Mutating a nanobody against PduH

The target is the PduH protein from Mycobacteriales: MLVLSCAGGRVEDEVLAGIEEEGVPSIVERPRTQADAMELAQTAAGRSSLSVGVGIDAHGRVSVQQDKLPAPLSELASDGPAEPVIARILGHNAARIVVGIPLRTERLS

The starting nanobody, numbered sequentially along its chain, is: QLQLVESGGGLVQPGGSLRLSCEASGFTVSTSLMGWYRQAPGKQRELVAFITRGGVIAYADSVKGRFTISRDNAKNTVYLQMNSLRPEDTAIYYCAKHKGLGSRSSGSSADYWGKGTPVTVSS

Predicted complex (target, then binder):
């Protein structure tokens, strides 16, 4: 799974931990151009052989996208900069799309 | 010392089949995230299939329905059964072990690679 992330930090760490806990292979790259999390995720999904991508923008927003879907899944994005717990859940859900299991329906605690 | 040894590659006609094997030593495949990757000339290495510690399996879209990953825990071996082979499947195929939890770095989560086994699909 390709993760396009503007910078290391707590949000990136939590997203990757969520992916690792589901046991899905990942690659992290730094994007060359500024883009929002949704654009980064769409680019990552289009480049990934697994057709799922994650974007983490410079403001700490997180988005998860699947290349074959006509529209983004709104429940697979943070509302503004991601809190660490939300970033972890989004990492889990990105991996869960790849393996075809139910997404975590999160209580915000 | 960790070691991954791939075998089973070769020259095959389109529509043919091959079974790749990856025998592991120095670690247990059943407790590791294991994957098959491939690299065609002039292209980036791409993930083809993986199997998790819990036995969850996924495939690249380009190989779904044609390739099957499996493992034999008693032989500490991972397999890739490749059916309905196409010229586009021509590549060097690599077995990989992935990093454990909390071992993050920029780049790939794979940390050990075999030497690869070449597969050529040509008439």
């Amino acid at each position: 799974m390709l993760v396009l992330s503007c910078a290391g930090g707590r949000v990136e760490d939590e997203v990757l931990a969520g992916i690792e806990e589901e046991g899905v292979p990942s690659i992290v790259e730094r994007p060359r151009t500024q883009a929002d999390a949704m654009e980064l995720a769409q680019t990552a999904a289009g480049r990934s052989s697994l057709s799922v991508g994650v974007g983490i923008d410079a403001h700490g927003r997180v988005s998860v996208q699947q290349d074959k879907l006509p529209a983004p899944l709104s429940e697979l994005a943070s509302d503004g900069p991601a809190e660490p717990v939300i970033a972890r859940i989004l990492g889990h859900n990105a991996a869960r799309i790849v393996v075809g299991i139910p997404l975590r329906t999160e209580r915000l605690s | 010392q960790l070691q991954l040894v791939e075998s089973g590659g070769g020259l095959v006609q389109p529509g043919g089949s091959l079974r790749l094997s990856c025998e592991a030593s120095g670690f247990t495949v059943s407790t590791s995230l294991m994957g098959w990757y491939r690299q065609a000339p002039g292209k980036q290495r791409e993930l083809v299939a993986f199997i998790t510690r819990g036995g969850v399996i996924a495939y690249a879209d380009s190989v779904k329905g044609r390739f099957t990953i499996s493992r034999d825990n008693a032989k500490n071996t991972v397999y890739l059964q490749m059916n309905s082979l196409r010229p586009e499947d021509t590549a060097i195929y690599y077995c990989a072990k992935h990093k454990g939890l909390g071992s993050r770095s920029s780049g790939s989560s794979a940390d050990y690679w075999g030497k690869g086994t070449p597969v050529t699909v040509s008439s």

All structures and binding effects described here are computed predictions, not laboratory measurements.

The binder's Y59, in CDR2, only grazes target L50. Could Y59F give the binder a tighter hold on the target? Yes, a tighter hold is predicted, and this mutant becomes the reference, the design on which further mutations are made and judged. F59 lacks the tyrosine hydroxyl and meets L50 just as lightly, while binder R104 stops resting against target D13. These contacts do not explain the gain.

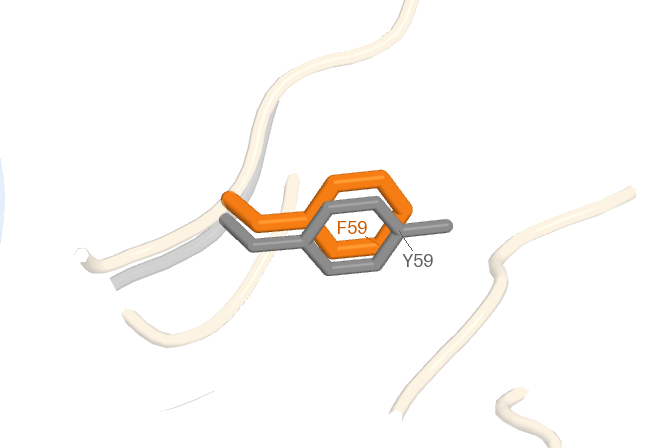
Y59F, with the old side chain gray and the new one orange; target residues, blue in the close-ups, are too distant to appear here. Each close-up shows one of several predicted models, with close polar atoms joined by dashes; only those that persist from model to model count as bonds in the text.

In CDR3, binder G107 makes a backbone-to-backbone hydrogen bond with V28, on a target strand. Is the G107Q mutant a weaker or stronger partner for the target? Much weaker, it appears from the prediction. No reliable bound arrangement emerges. Glycine fits tight spaces and adopts backbone angles that other residues resist, so glutamine may keep the loop from pairing with the strand.

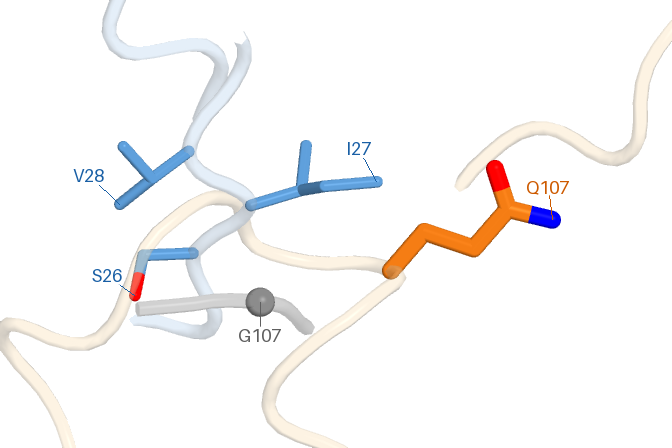
G107Q laid onto the reference pose, with target S26, I27 and V28.

Binder H98, also in CDR3, rests against P25 in a target loop. Does binding survive H98Y intact? No, predicted binding weakens sharply. The mutant cannot be placed on the target with confidence. Aromatic rings often stack well on proline, but tyrosine is longer than histidine and may not fit this space.

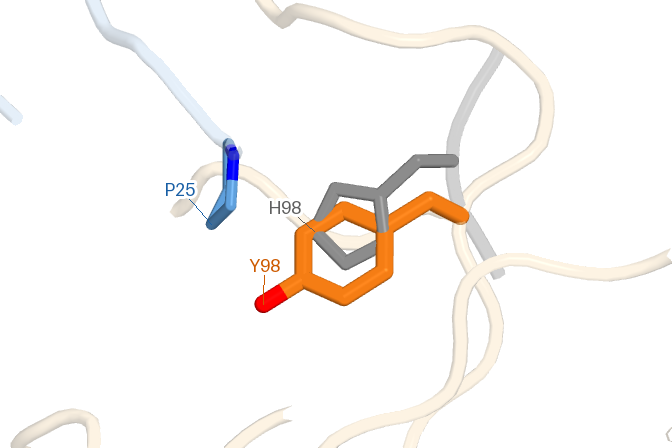
H98Y beside target P25.

The binder's S105, midway along CDR3, brushes target L16 and V28. Does S105P disrupt association with the target? Yes, modelled association is severely disrupted. There is no dependable complex to inspect. Since serine contributes so little direct contact, the likelier cause is loop shape: proline restricts the backbone and removes an amide hydrogen.

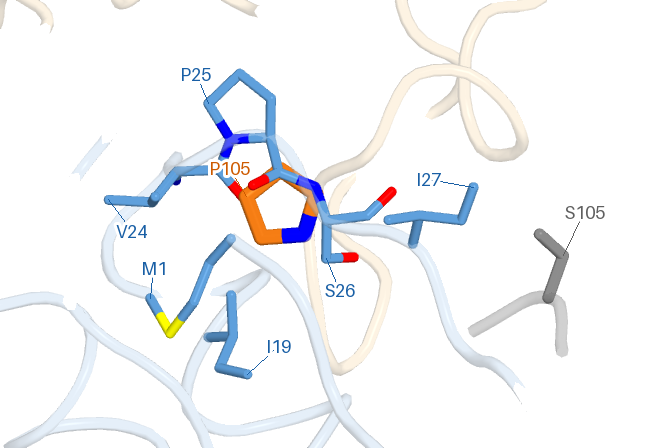
S105P overlaid on the reference pose, with target residues including I19, P25 and S26.

Binder L101, in CDR3, lies against E20 on a target helix. Could L101D tighten the binder's hold? No, the computed hold is far looser. D101 keeps no consistent contact with the target, and binder R104 loses its packing against target A17. Aspartate brings a negative charge toward the target's E20 and E21, so repulsion is a plausible cause.

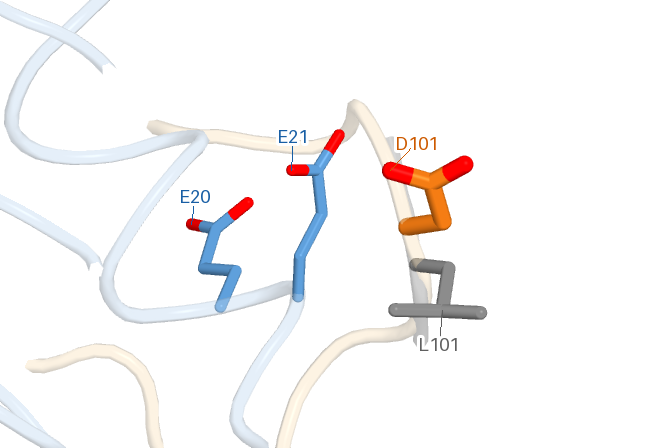
L101D with target E20 and E21.

The reference still has H98 against target P25. Is the H98F mutant a weaker or stronger partner? Far weaker, by prediction. Its position on the target is uncertain. Phenylalanine has no hydroxyl, so that group alone cannot account for the tyrosine result. The site may need histidine's smaller ring, its polar nitrogens, or both.

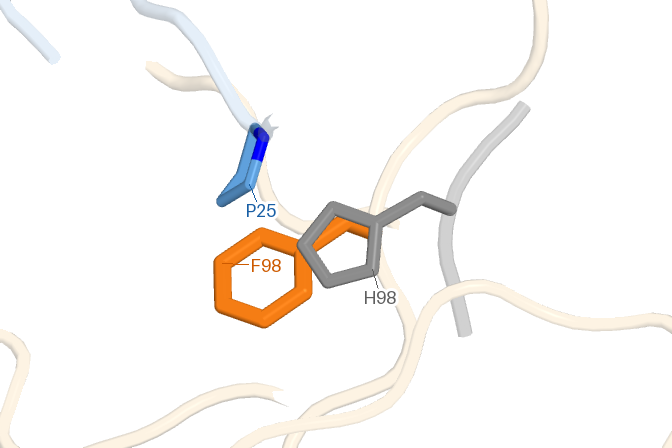
H98F next to target P25.

Binder S109, in CDR3, sits against target S26, pairs with it backbone to backbone, and also hydrogen bonds to that backbone through its side chain. Does binding come through S109D intact? No, it is expected to weaken greatly. No trustworthy binding mode is found. Serine's hydroxyl can donate a hydrogen bond, whereas charged aspartate cannot, and pressing a carboxylate against the strand's edge is probably costly.

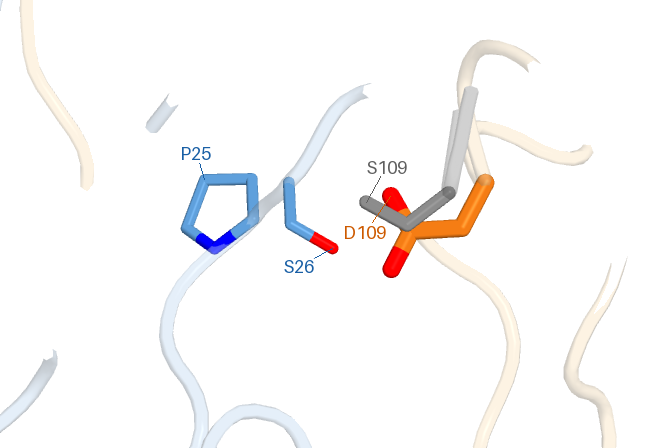
S109D with target P25 and S26.

In CDR2, binder A58 makes glancing contact with V98 and V99 on a target helix. Does A58D disrupt the binder's association with the target? Yes, the prediction shows a major disruption. The binder has no well-defined placement. The two valines offer a charge no partner, so aspartate would likely give up surrounding water and get little in return.

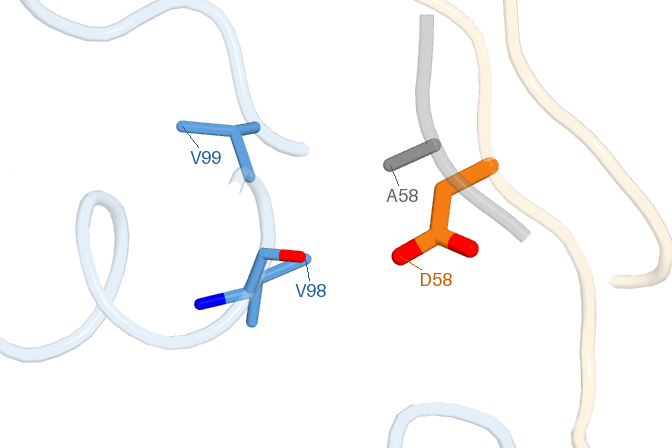
A58D near target V98 and V99.

Binder L33, in CDR1, lies across the target loop formed by G23, V24 and P25. Could L33N give the binder a firmer grip? No, the predicted grip is much looser. How this mutant would sit on the target is unresolved. Asparagine branches at the same point as leucine but ends in a polar amide instead of methyl groups, which may suit this largely nonpolar patch poorly.

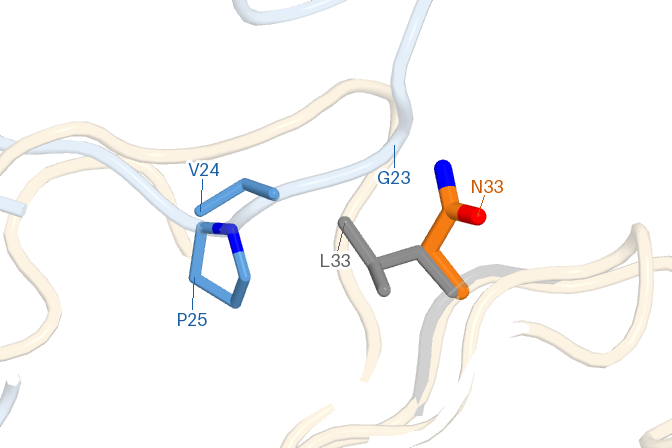
L33N laid onto the reference pose, with target G23, V24 and P25.

The backbone of binder G102, in CDR3, hydrogen bonds to target E20. Does G102H make the binder a weaker or stronger partner? A far weaker one, the modelling suggests. It yields no convincing complex. An imidazole ring may crowd the target helix, or the loop may need glycine's flexibility to turn here.

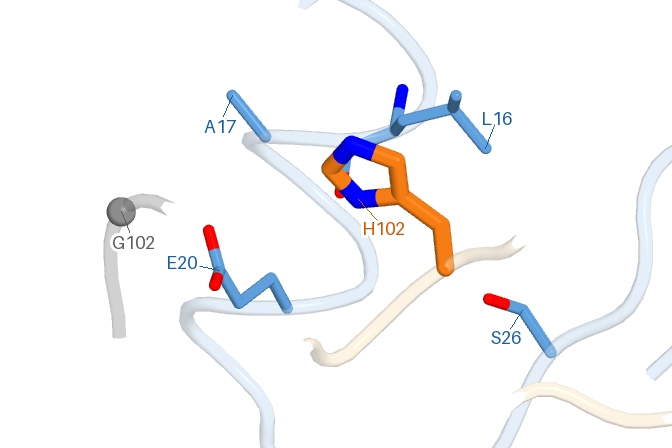
G102H superimposed on the reference pose, with target L16, A17, E20 and S26.

Binder L101 still leans on target E20 in the reference. Does binding survive L101R intact? Yes, predicted binding is about the same, and the reference keeps its leucine. R101 packs against E20, hydrogen bonds to it through the binder's backbone, and forms a salt bridge with target E21. Together with L101D, this suggests that the acidic patch accepts a long neutral or positive side chain more readily than a short negative one. The added bonds bring no clear gain, perhaps because they only replace interactions with water.

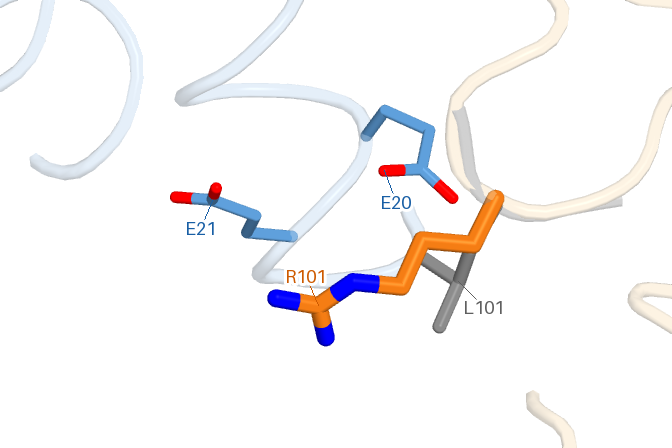
L101R alongside target E20 and E21.

Binder S108 nestles against target I27, between the two CDR3 residues that pair with that strand. Does S108G disrupt association? Yes, computed association suffers badly. The mutant settles into no reliable position. Glycine removes the side chain and frees the backbone, and either change could unsettle the strand pairing.

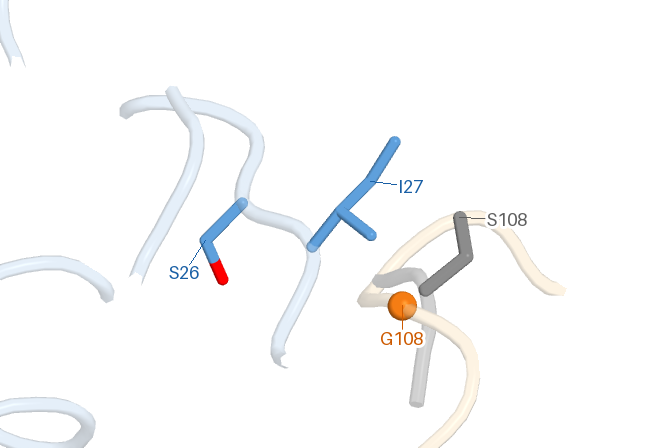
S108G with target S26 and I27.

Back in CDR1, binder L33 covers target G23, V24 and P25. Could L33T give the binder a tighter hold? Yes, a far tighter hold is predicted, and this mutant, carrying Y59F and L33T, becomes the reference. T33 stays against G23 and P25, gives up V24, and adds a hydrogen bond to the backbone of G23. Elsewhere, binder G102 loses its hydrogen bond to target E20, and binder S109 loses its packing against target S26 while keeping its hydrogen bonds. Threonine probably places a hydroxyl at the right distance while retaining a methyl group for packing, a combination asparagine lacks.

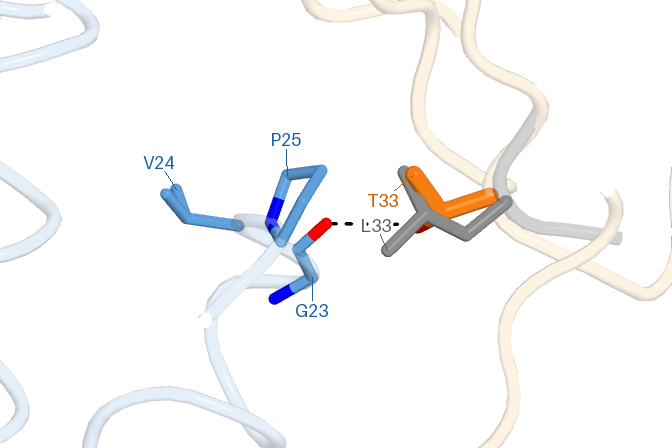
L33T with target G23, V24 and P25.

In the new reference, binder S108 only skims target S26 and I27. Is the S108G mutant a weaker or stronger partner in this setting? Weaker, according to the prediction, though the drop is less severe than before. G108 keeps the same faint contacts, and binder R104 gains a salt bridge with target E20. The contacts do not account for the loss, but both results fit the idea that serine steadies this stretch of backbone.

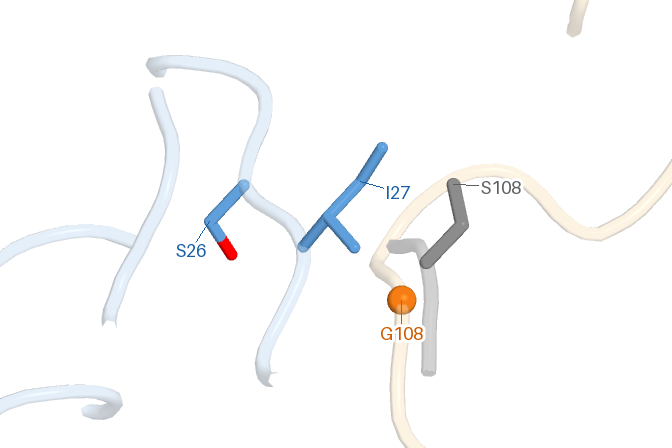
S108G in the T33 background, beside target S26 and I27.

With T33 in place, binder H98 continues to press on target P25. Does binding remain intact after H98K? No, modelled binding falls steeply. The binder adopts a different pose, in which K98 leaves P25 and only just reaches target S74. A flexible charged chain thus fares poorly, as do the two larger rings, suggesting that histidine's compact, flat, polar shape is what fits.

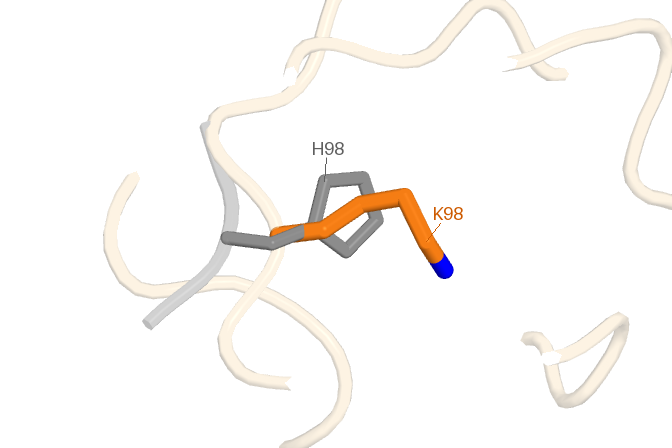
H98K, with the reference binder laid onto the mutant's pose and no target residue near enough to draw.

Binder R104, in CDR3, forms a salt bridge with D13 on a target helix. Does R104Y disrupt the binder's association with the target? Yes, a large disruption is predicted. No credible docked arrangement results. Tyrosine cannot supply a positive charge, and its stiff ring is probably less able than arginine's long chain to adapt to this acidic helix.

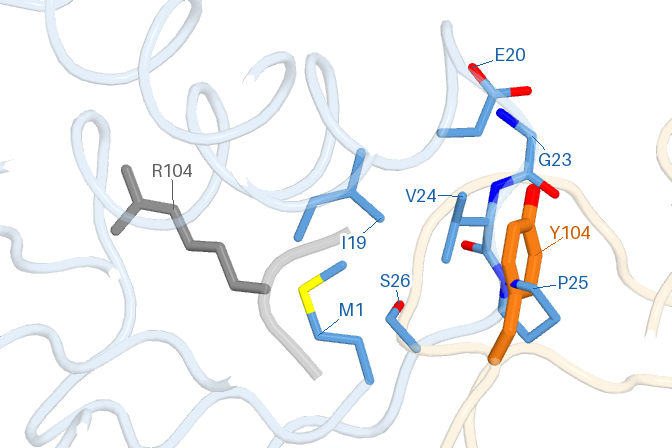
R104Y overlaid on the reference pose, with target residues including I19, E20 and P25.

The best design overall carries Y59F and L33T, and is predicted to bind far better than the starting nanobody, with a confidently modelled interface: QLQLVESGGGLVQPGGSLRLSCEASGFTVSTSTMGWYRQAPGKQRELVAFITRGGVIAFADSVKGRFTISRDNAKNTVYLQMNSLRPEDTAIYYCAKHKGLGSRSSGSSADYWGKGTPVTVSS

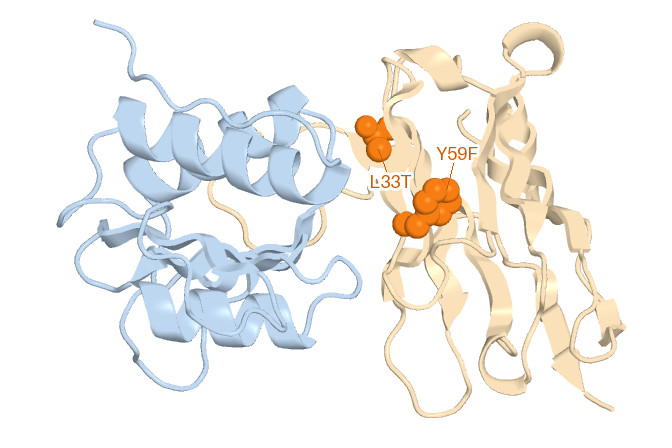
The whole final complex, with the target pale blue, the binder pale orange, and the Y59F and L33T side chains as orange spheres.

The predictions favor a binder that fits closely around the target loop from G23 to P25. Threonine does best among the residues tried at binder position 33, combining packing with a hydrogen bond, while asparagine does poorly. Histidine is preferred at 98 over tyrosine, phenylalanine or lysine. Phenylalanine is favored over tyrosine at 59, for reasons the contacts leave open.

A largely nonpolar surface extends this contact. Binder L47, F50 and V56 together cover target V24, P25, L50, V98 and V99, binder T52 meets target G23, and binder A60 and D61 engage target S49, with D61 also reaching S51. None of these binder residues is mutated here, so their roles rest on the modelled contacts alone.

In CDR3, the predictions favor keeping G107, S108 and S109 along the target strand from S26 to V28, and facing the acidic helix with leucine or arginine at 101, glycine at 102 and arginine at 104. They argue against aspartate at binder positions 58, 101 and 109, bulky replacements for the glycines at 102 and 107, proline at 105, and glycine at 108.